The target is a JAB domain-containing protein from the TACK group.

Target sequence: MKVSMGRMLLEAMLGLAREQHPHEVVLLLRGRTKGDTVRVEDFLVPPLAVGGSGFAEFPLHMLPIDFSIVGTAHSHPSGVLRPSVGDLNHFYGRIMILLAHPYTLTKAAAFNARGERLPIEVRD

Starting binder, a nanobody (numbered sequentially along the chain): QVQLVETGGGLVQAGGSLRLSCAASGSISNTYFMGWFRQAPGKEREFVATILLKSGFPYYADSVKGRFTISRDNGKNMVYLQMHSLKPEDTAIYYCAAGTMGSILSSEYWQYWGQGTQVTVSS

Co-folded model of the target and the binder:
């Protein structure tokens, strides 16, 4: 399984994370699955996504039923580009993208529900 | 319970400038984003610019970068779009939008919309 997304979209996510640093940002990813590729086409900022202790405080019961939600992204102000046990316990959708300080293009990584890293194909 | 009113549209020559304003009324305390979208005749509504209300961090469509500036005045519940170096391709109805759950790049998840203001750029 691999992830595909536009460069402008990834840069927008990294920019959001940079602006909110050192607070976490939490995003829902919209897109579609085609074969073994998850194509990320947009992201949403859900309500109550700022402040608190990261992913554990995201109110999953407030999510709309939206079949275009393919996963989540969140930021790691610590700079650690690996999911925590808590991140994996709150895994939602097909993929999880981490955005780590200092929020450059090389500090973004995608993971499956088992915490295995997935390739990201960045489209221009 | 949020109402948005755009002002500042009009007719302008290519290369000219306009400043759009969006006045928000009602309960906007739970709004994370405000932004501008536009729709040209026969085209889909497209993203122009958005601003994170808490931080003031702006995002722009590539077609308007360097020419348009989005800004806010949270004390007056106002968002502005300063447009310079206008082109005929910028001709559209410009809509102000706001939301508590919103996409930065897509109009689909924005909760509140103004009625729009026409911008016409003549060559």
């Amino acid at each position: 399984m691999k992830v595909s997304m536009g460069r402008m979209l990834l840069e927008a996510m990294l920019g959001l994370a940079r602006e909110q640093h050192p607070h976490e940002v939490v995003l829902l990813l919209r897109g579609r699955t085609k074969g073994d590729t998850v194509r990320v086409e947009d992201f949403l900022v859900p309500p109550l996504a700022v402040g608190g202790s990261g992913f554990a405080e995201f109110p999953l019961h407030m999510l709309p039923i939206d079949f275009s939600i393919v996963g989540t992204a969140h930021s790691h102000p610590s700079g650690v580009l690996r999911p925590s046990v808590g991140d994996l316990n709150h895994f939602y959708g097909r993929i999880m993208i981490l955005l780590a300080h200092p929020y450059t293009l090389t500090k973004a990584a995608a993971f499956n529900a088992r915490g295995e890293r997935l390739p990201i194909e960045v489209r221009d | 319970q949020v109402q948005l009113v755009e002002t500042g549209g009009g007719l302008v020559q290519a290369g000219g400038s306009l400043r759009l304003s969006c006045a928000a009324s009602g309960s906007i305390s739970n709004t994370y984003f405000m932004g501008w979208f536009r729709q040209a005749p026969g085209k889909e509504r497209e993203f122009v610019a958005t601003i994170l209300l808490k931080s003031g961090f702006p995002y722009y469509a590539d077609s308007v970068k360097g020419r348009f500036t989005i800004s806010r005045d949270n004390g007056k519940n106002m968002v502005y779009l300063q447009m310079h170096s206008l082109k005929p391709e910028d001709t559209a109805i410009y809509y102000c939008a706001a939301g508590t759950m919103g996409s930065i790049l897509s109009s689909e998840y924005w909760q509140y919309w103004g009625q729009g203001t026409q911008v016409t750029v003549s060559s």

All structures and binding changes described here were predicted by computation, not measured.

## Variant 1: Ser103

The edit S103I was predicted to make a weaker binder than the baseline, which was the starting design. It replaced a small hydroxyl-bearing side chain in the binder's CDR3 with a branched hydrocarbon. Neither design could be placed reliably on the target, so the loss could not be traced to a contact.

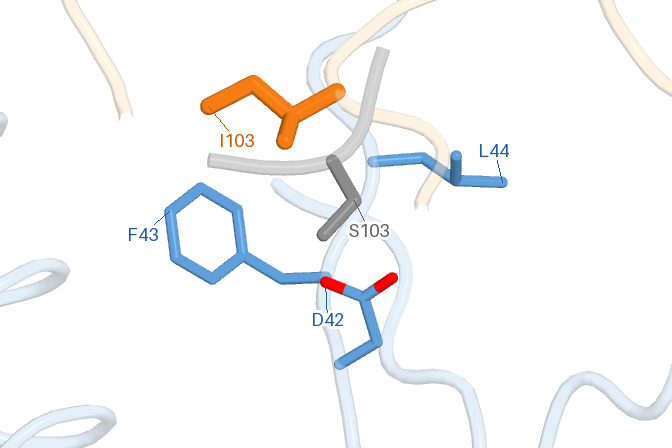
S103I near target Asp42, Phe43 and Leu44, with the old side chain in gray, the new one in orange and target residues in blue. Only one of the repeated predictions is pictured each time, with dashes for its possible hydrogen bonds; the text counts only contacts that most of the models share.

## Variant 2: Tyr59, Leu105 and Tyr109

The model suggested that Y59Q, L105F and Y109W together loosened binding relative to the baseline. CDR2 lost an aromatic ring while two CDR3 side chains grew bulkier. The binding position remained uncertain, and no edit could be singled out.

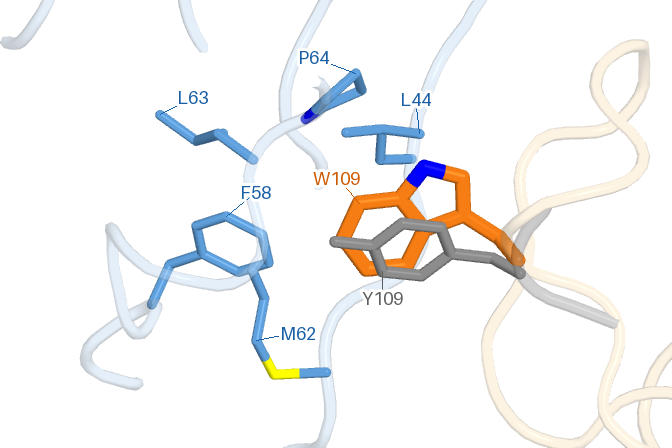
Y109W near target Leu44, Phe58 and Pro64, with the old binder laid onto the new pose.

## Variant 3: Ser103, Leu105 and Tyr109

With S103D, L105S and Y109E, predicted engagement of the target waned. These edits exchanged hydrophobic surface in CDR3 for polar and acidic groups. Such groups are costly to bury without partners, but no dependable pose showed whether that happened here.

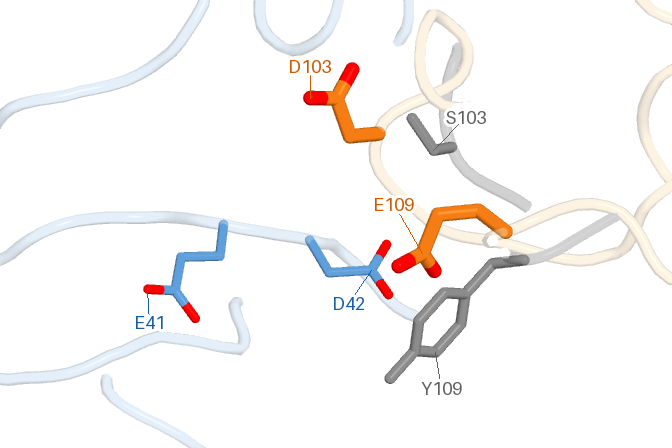
Y109E and S103D near target Glu41 and Asp42, with the old binder laid onto the new pose.

## Variant 4: Phe33, Phe57 and Leu105

The combination F33Q, F57Y and L105M was a computed regression from the baseline. It removed a ring from CDR1, added a hydroxyl to a ring in CDR2 and made a CDR3 side chain more flexible. The complex was again too uncertain to interpret.

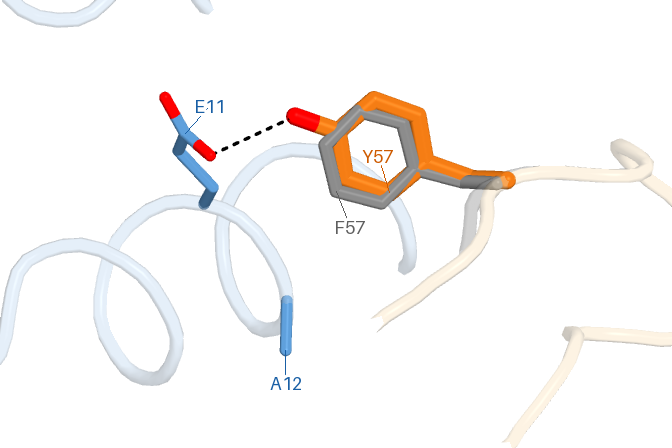
F57Y near target Glu11 and Ala12, with the old binder laid onto the new pose.

## Variant 5: Leu52, Gly102 and Tyr109

The variant carrying L52T, G102D and Y109S was expected to bind more weakly than the baseline. Small polar residues replaced a CDR2 leucine and a CDR3 tyrosine, and a charge replaced a flexible CDR3 glycine. No trustworthy contacts emerged to explain the result.

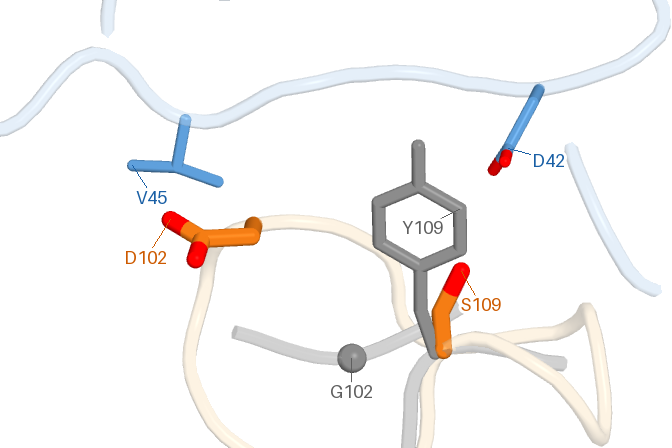
Y109S and G102D near target Asp42 and Val45, with the old binder laid onto the new pose.

## Variant 6: Tyr32, Ser106 and Tyr109

Modeling indicated that Y32L, S106G and Y109A loosened binding. All three shrank side chains, one in CDR1 and two in CDR3, and the pose stayed unresolved. Every variant so far that replaced the binder's Tyr109 had fared worse, though always with other edits present.

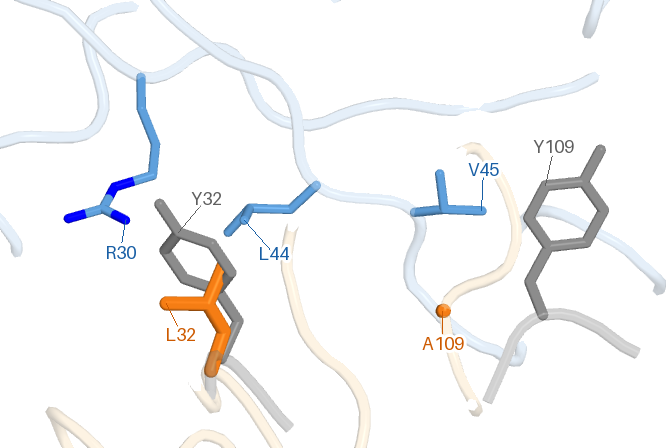
Y109A and Y32L near target Arg30, Leu44 and Val45, with the old binder laid onto the new pose.

## Variant 7: Ser55

After the edit S55L, modeled engagement declined from the baseline. Because the edit stood alone, it showed that leucine suited this CDR2 position less well than serine. Without a settled pose, added bulk and the lost hydroxyl were both possible causes.

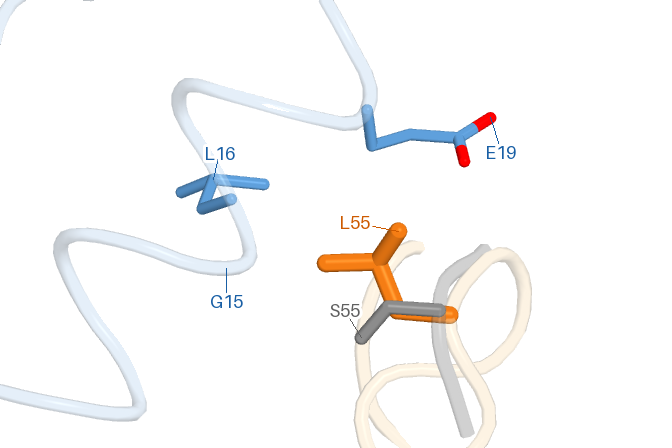
S55L near target Gly15, Leu16 and Glu19, with the old binder laid onto the new pose.

## Variant 8: Tyr32

The edit Y32I brought essentially no change in predicted binding. Exchanging the CDR1 aromatic ring for a branched aliphatic side chain was tolerated, but left the binder's placement in doubt. The starting design remained the baseline.

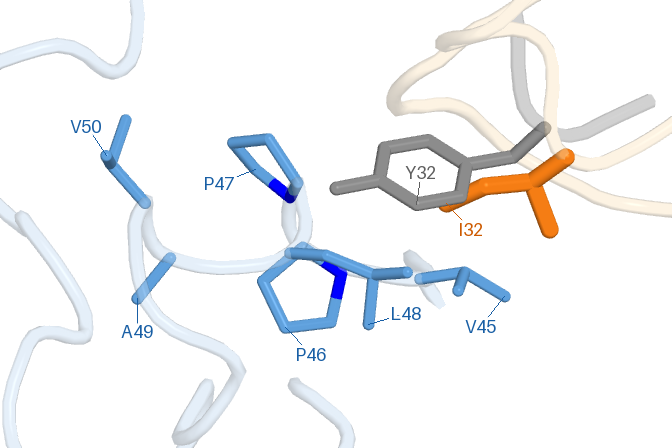
Y32I beside the target segment from Val45 to Val50.

## Variant 9: Ser103, Ile104 and Ser106

Together, S103R, I104R and S106F gave a weaker predicted binder than the baseline. Two long, positively charged side chains and a ring entered a short stretch of CDR3. Crowding or charge repulsion may have contributed, but no credible pose supported either explanation.

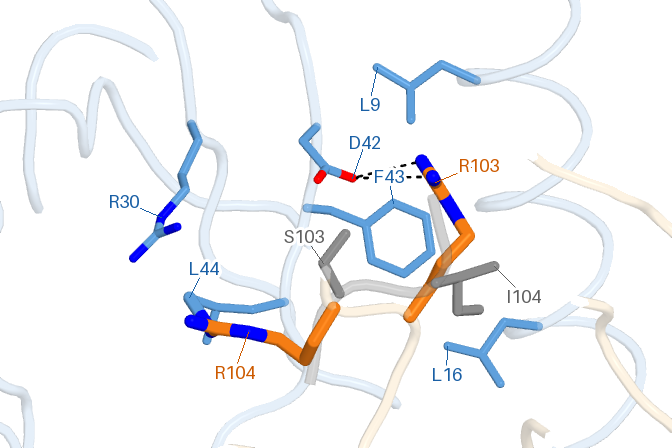
S103R and I104R near target Arg30, Asp42, Phe43 and Leu44.

## Variant 10: Tyr32 again

The calculation suggested that Y32D loosened binding. Since isoleucine had been tolerated at this CDR1 position, the cost probably came from aspartate's charge or small size more than from losing the ring. The pose was too unreliable to check this.

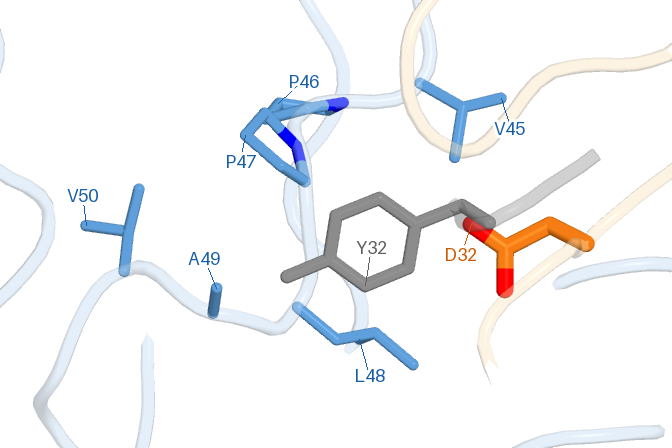
Y32D beside the target segment from Val45 to Val50.

## Variant 11: Thr100, Met101 and Leu105

With T100S, M101F and L105R, predicted engagement intensified, and this variant became the baseline. The nanobody now took a well-defined position, with CDR3 along a target strand and the loop following it.

The binder's Phe101 packed on target Pro46 and Pro47, a plausible match because proline rings sit well against aromatic faces. Binder Arg105 lay against target Asp42, bringing positive charge to an acidic part of the strand, while binder Ser100 only grazed target Val45. Phe101 and Arg105 therefore seemed the likelier contributors, although neither was tested alone.

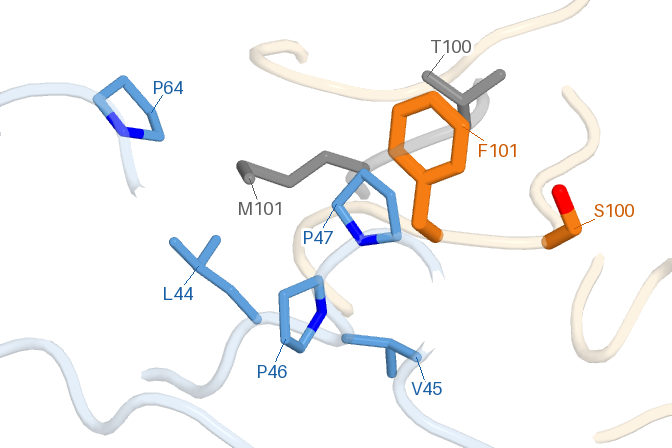
M101F and T100S near target Leu44, Val45, Pro46, Pro47 and Pro64.

## Variant 12: Tyr59, Ser100 and Ile104

The set Y59V, S100G and I104V left computed binding about level with the baseline, and was not carried forward. In CDR2, Tyr59 had packed on the target's helical residues Met8 and Leu9, whereas valine reached only Met8. In CDR3, Gly100 brushed target Val45 as lightly as serine had.

Binder Val104 kept isoleucine's packing on target Phe43 and its main-chain hydrogen bond with that residue, and added a hydrogen bond from its backbone to target Asp42. Backbone pairing may explain why a smaller hydrophobic side chain was accommodated, though gains and losses could also have canceled.

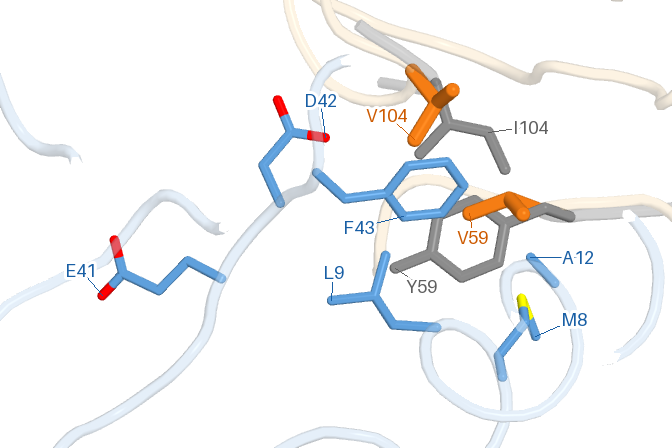
I104V and Y59V near target Met8, Leu9, Asp42 and Phe43.

## Variant 13: Phe57, Pro58 and Gly102

The variant with F57W, P58T and G102V was predicted to be a far stronger binder than the baseline, which it replaced. The pose shifted. In CDR2, Phe57 had packed on target Met8, Glu11 and Ala12, while Trp57 lay farther along the helix on Ala12, Gly15 and Leu16. Alanine and glycine leave a shallow patch on a helix, which a broad indole ring could plausibly fill. Binder Pro58 had skimmed target Met8, and Thr58 made no lasting contact.

In CDR3, Val102 kept glycine's main-chain hydrogen bond with target Val45 and added packing against that residue. Elsewhere, binder Tyr59 gained packing on target Ala12, framework Lys65 on Met8, and Phe101 on Leu44. Binder Leu52 left target Leu16, while binder Lys54 lost its packing on target Glu19 and Ser55 its backbone hydrogen bond to it. Better hydrophobic fit at both the helix and the loop was a reasonable inference, but the credit belonged to the three edits jointly.

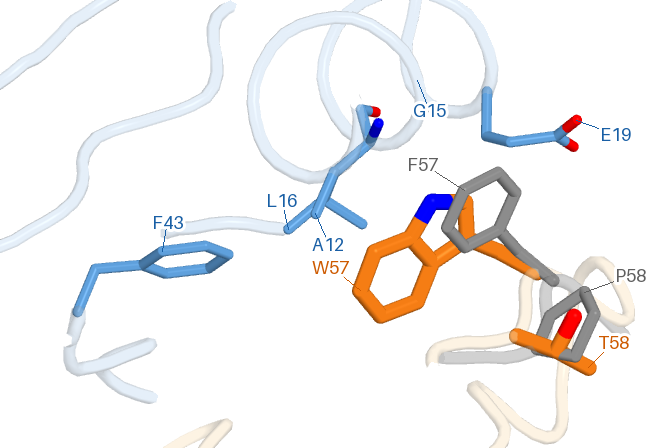
F57W and P58T near target Ala12, Gly15, Leu16 and Glu19, with the old binder laid onto the new pose.

## Variant 14: Tyr32, Ser100 and Tyr109

The modeled complex suggested that Y32F, S100Q and Y109E greatly loosened binding relative to the baseline. Binder position 32 had no persistent target contact before or after, and Gln100, like serine, only skirted target Val45, Pro46 and Pro47.

The clearest local change was at binder position 109. Tyrosine had packed on target Leu44 and Pro64 and hydrogen-bonded to Asp66. Glutamate kept the Leu44 contact and formed a salt bridge with target Arg30, but gave up Pro64 and Asp66. The nanobody also moved: its Phe33 reached target Pro46 and Pro47, and its Leu52 reached Pro47. Meanwhile, binder Trp57 lost target Ala12, and Ser55 lost its packing and hydrogen bond with target Glu19. The new contacts apparently could not repay the loss of the tyrosine and the poorer fit on the helix, although Y109E was not isolated.

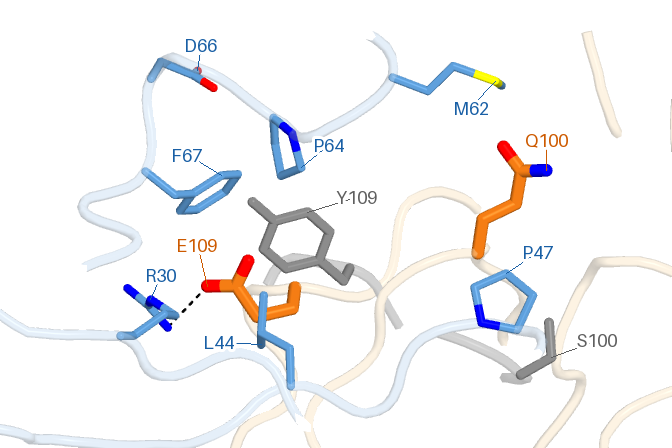
Y109E and S100Q near target Arg30, Leu44, Pro47, Pro64 and Asp66.

## Variant 15: Lys54

With K54G, predicted engagement grew stronger, and the variant became the baseline. Neither lysine nor glycine at this CDR2 position touched the target consistently, and neighboring Ser55 lost a hydrogen bond to target Glu19. The contacts thus did not explain the gain. Glycine permits backbone angles that other residues disfavor, and it may have eased the turn leading to the binder's Trp57.

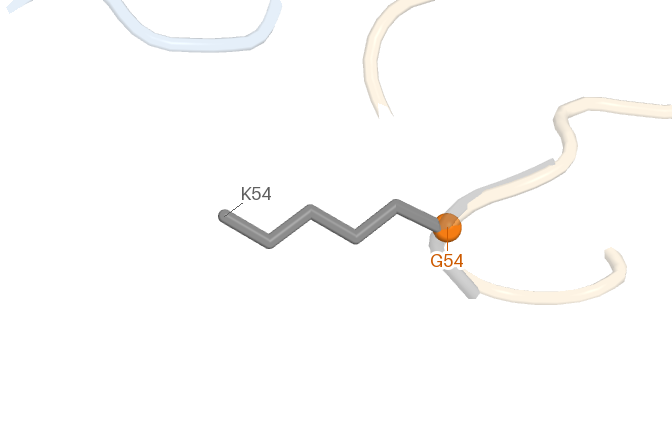
K54G, with no target residue close enough to be drawn.

## Variant 16: Ser55, Phe101 and Ser103

The combination S55T, F101T and S103K was a large predicted regression from the baseline. The model could no longer place the nanobody with confidence.

In the baseline, binder Ser55 had packed on target Glu19, and Ser103 had hydrogen-bonded to target Asp42. Binder Phe101 had spread across target Leu44, Val45, Pro46, Pro47 and Pro64, a surface that threonine is too small to cover. Losing that ring was a plausible cause, but earlier replacements of both serines had also accompanied weaker predicted binding, so any of the edits could have contributed.

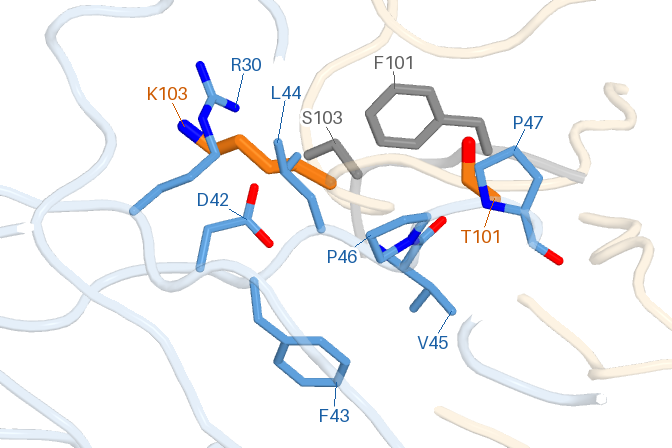
F101T and S103K near target Asp42, Leu44, Pro46 and Pro47, with the variant laid onto the earlier design's pose.

## The resulting design

Variant 15 was the best design overall, carrying K54G, F57W, P58T, T100S, M101F, G102V and L105R. It had a confidently modeled interface and far stronger predicted binding than the starting nanobody.

Final sequence: QVQLVETGGGLVQAGGSLRLSCAASGSISNTYFMGWFRQAPGKEREFVATILLGSGWTYYADSVKGRFTISRDNGKNMVYLQMHSLKPEDTAIYYCAAGSFVSIRSSEYWQYWGQGTQVTVSS

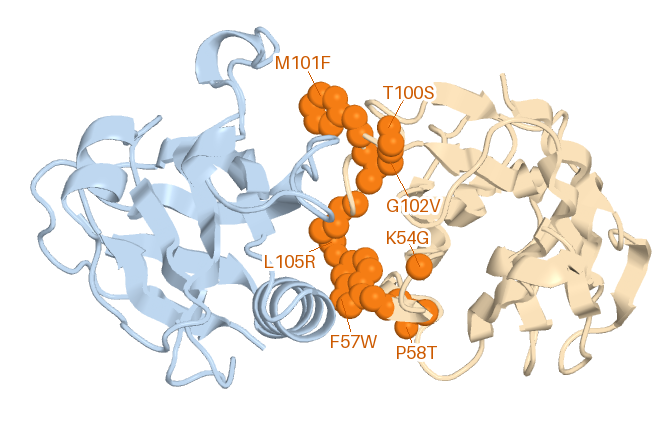
The whole final complex, with the target in pale blue, the binder in pale orange and side chains that differ from the start as orange spheres.

## What the predictions favored

The predictions favored a CDR3 that paired its backbone with the target's, through binder Val102 with target Val45 and binder Ile104 with target Phe43. Branched hydrophobic side chains added packing at both positions. Aromatic residues covered the adjoining surface: binder Phe101 on target Leu44 through Pro47 and Pro64, Phe33 on Val45, and Tyr109 on Leu44 and Pro64, with a hydrogen bond to Asp66.

Polar partners completed this region. Binder Ser103 hydrogen-bonded to target Asp42, and Glu108 formed a salt bridge with target Arg30. Binder Arg105 packed on target Leu9 and Asp42 and hydrogen-bonded to the backbone of Glu41.

On the target helix, the predictions favored a broad ring at binder position 57, where tryptophan covered Ala12, Gly15, Leu16 and Glu19 and hydrogen-bonded to the Ala12 backbone. Binder Tyr59 and framework residues Asp62 and Lys65 rested on target Met8. Glycine was preferred to lysine at binder position 54, and serine to leucine at 55.

The clearest edits to avoid were S103I, S55L and Y32D, each of which lowered predicted binding on its own in the starting design. Evidence from combined edits also argued against shrinking the binder's Phe101, replacing its Tyr109, or putting a charge at position 103.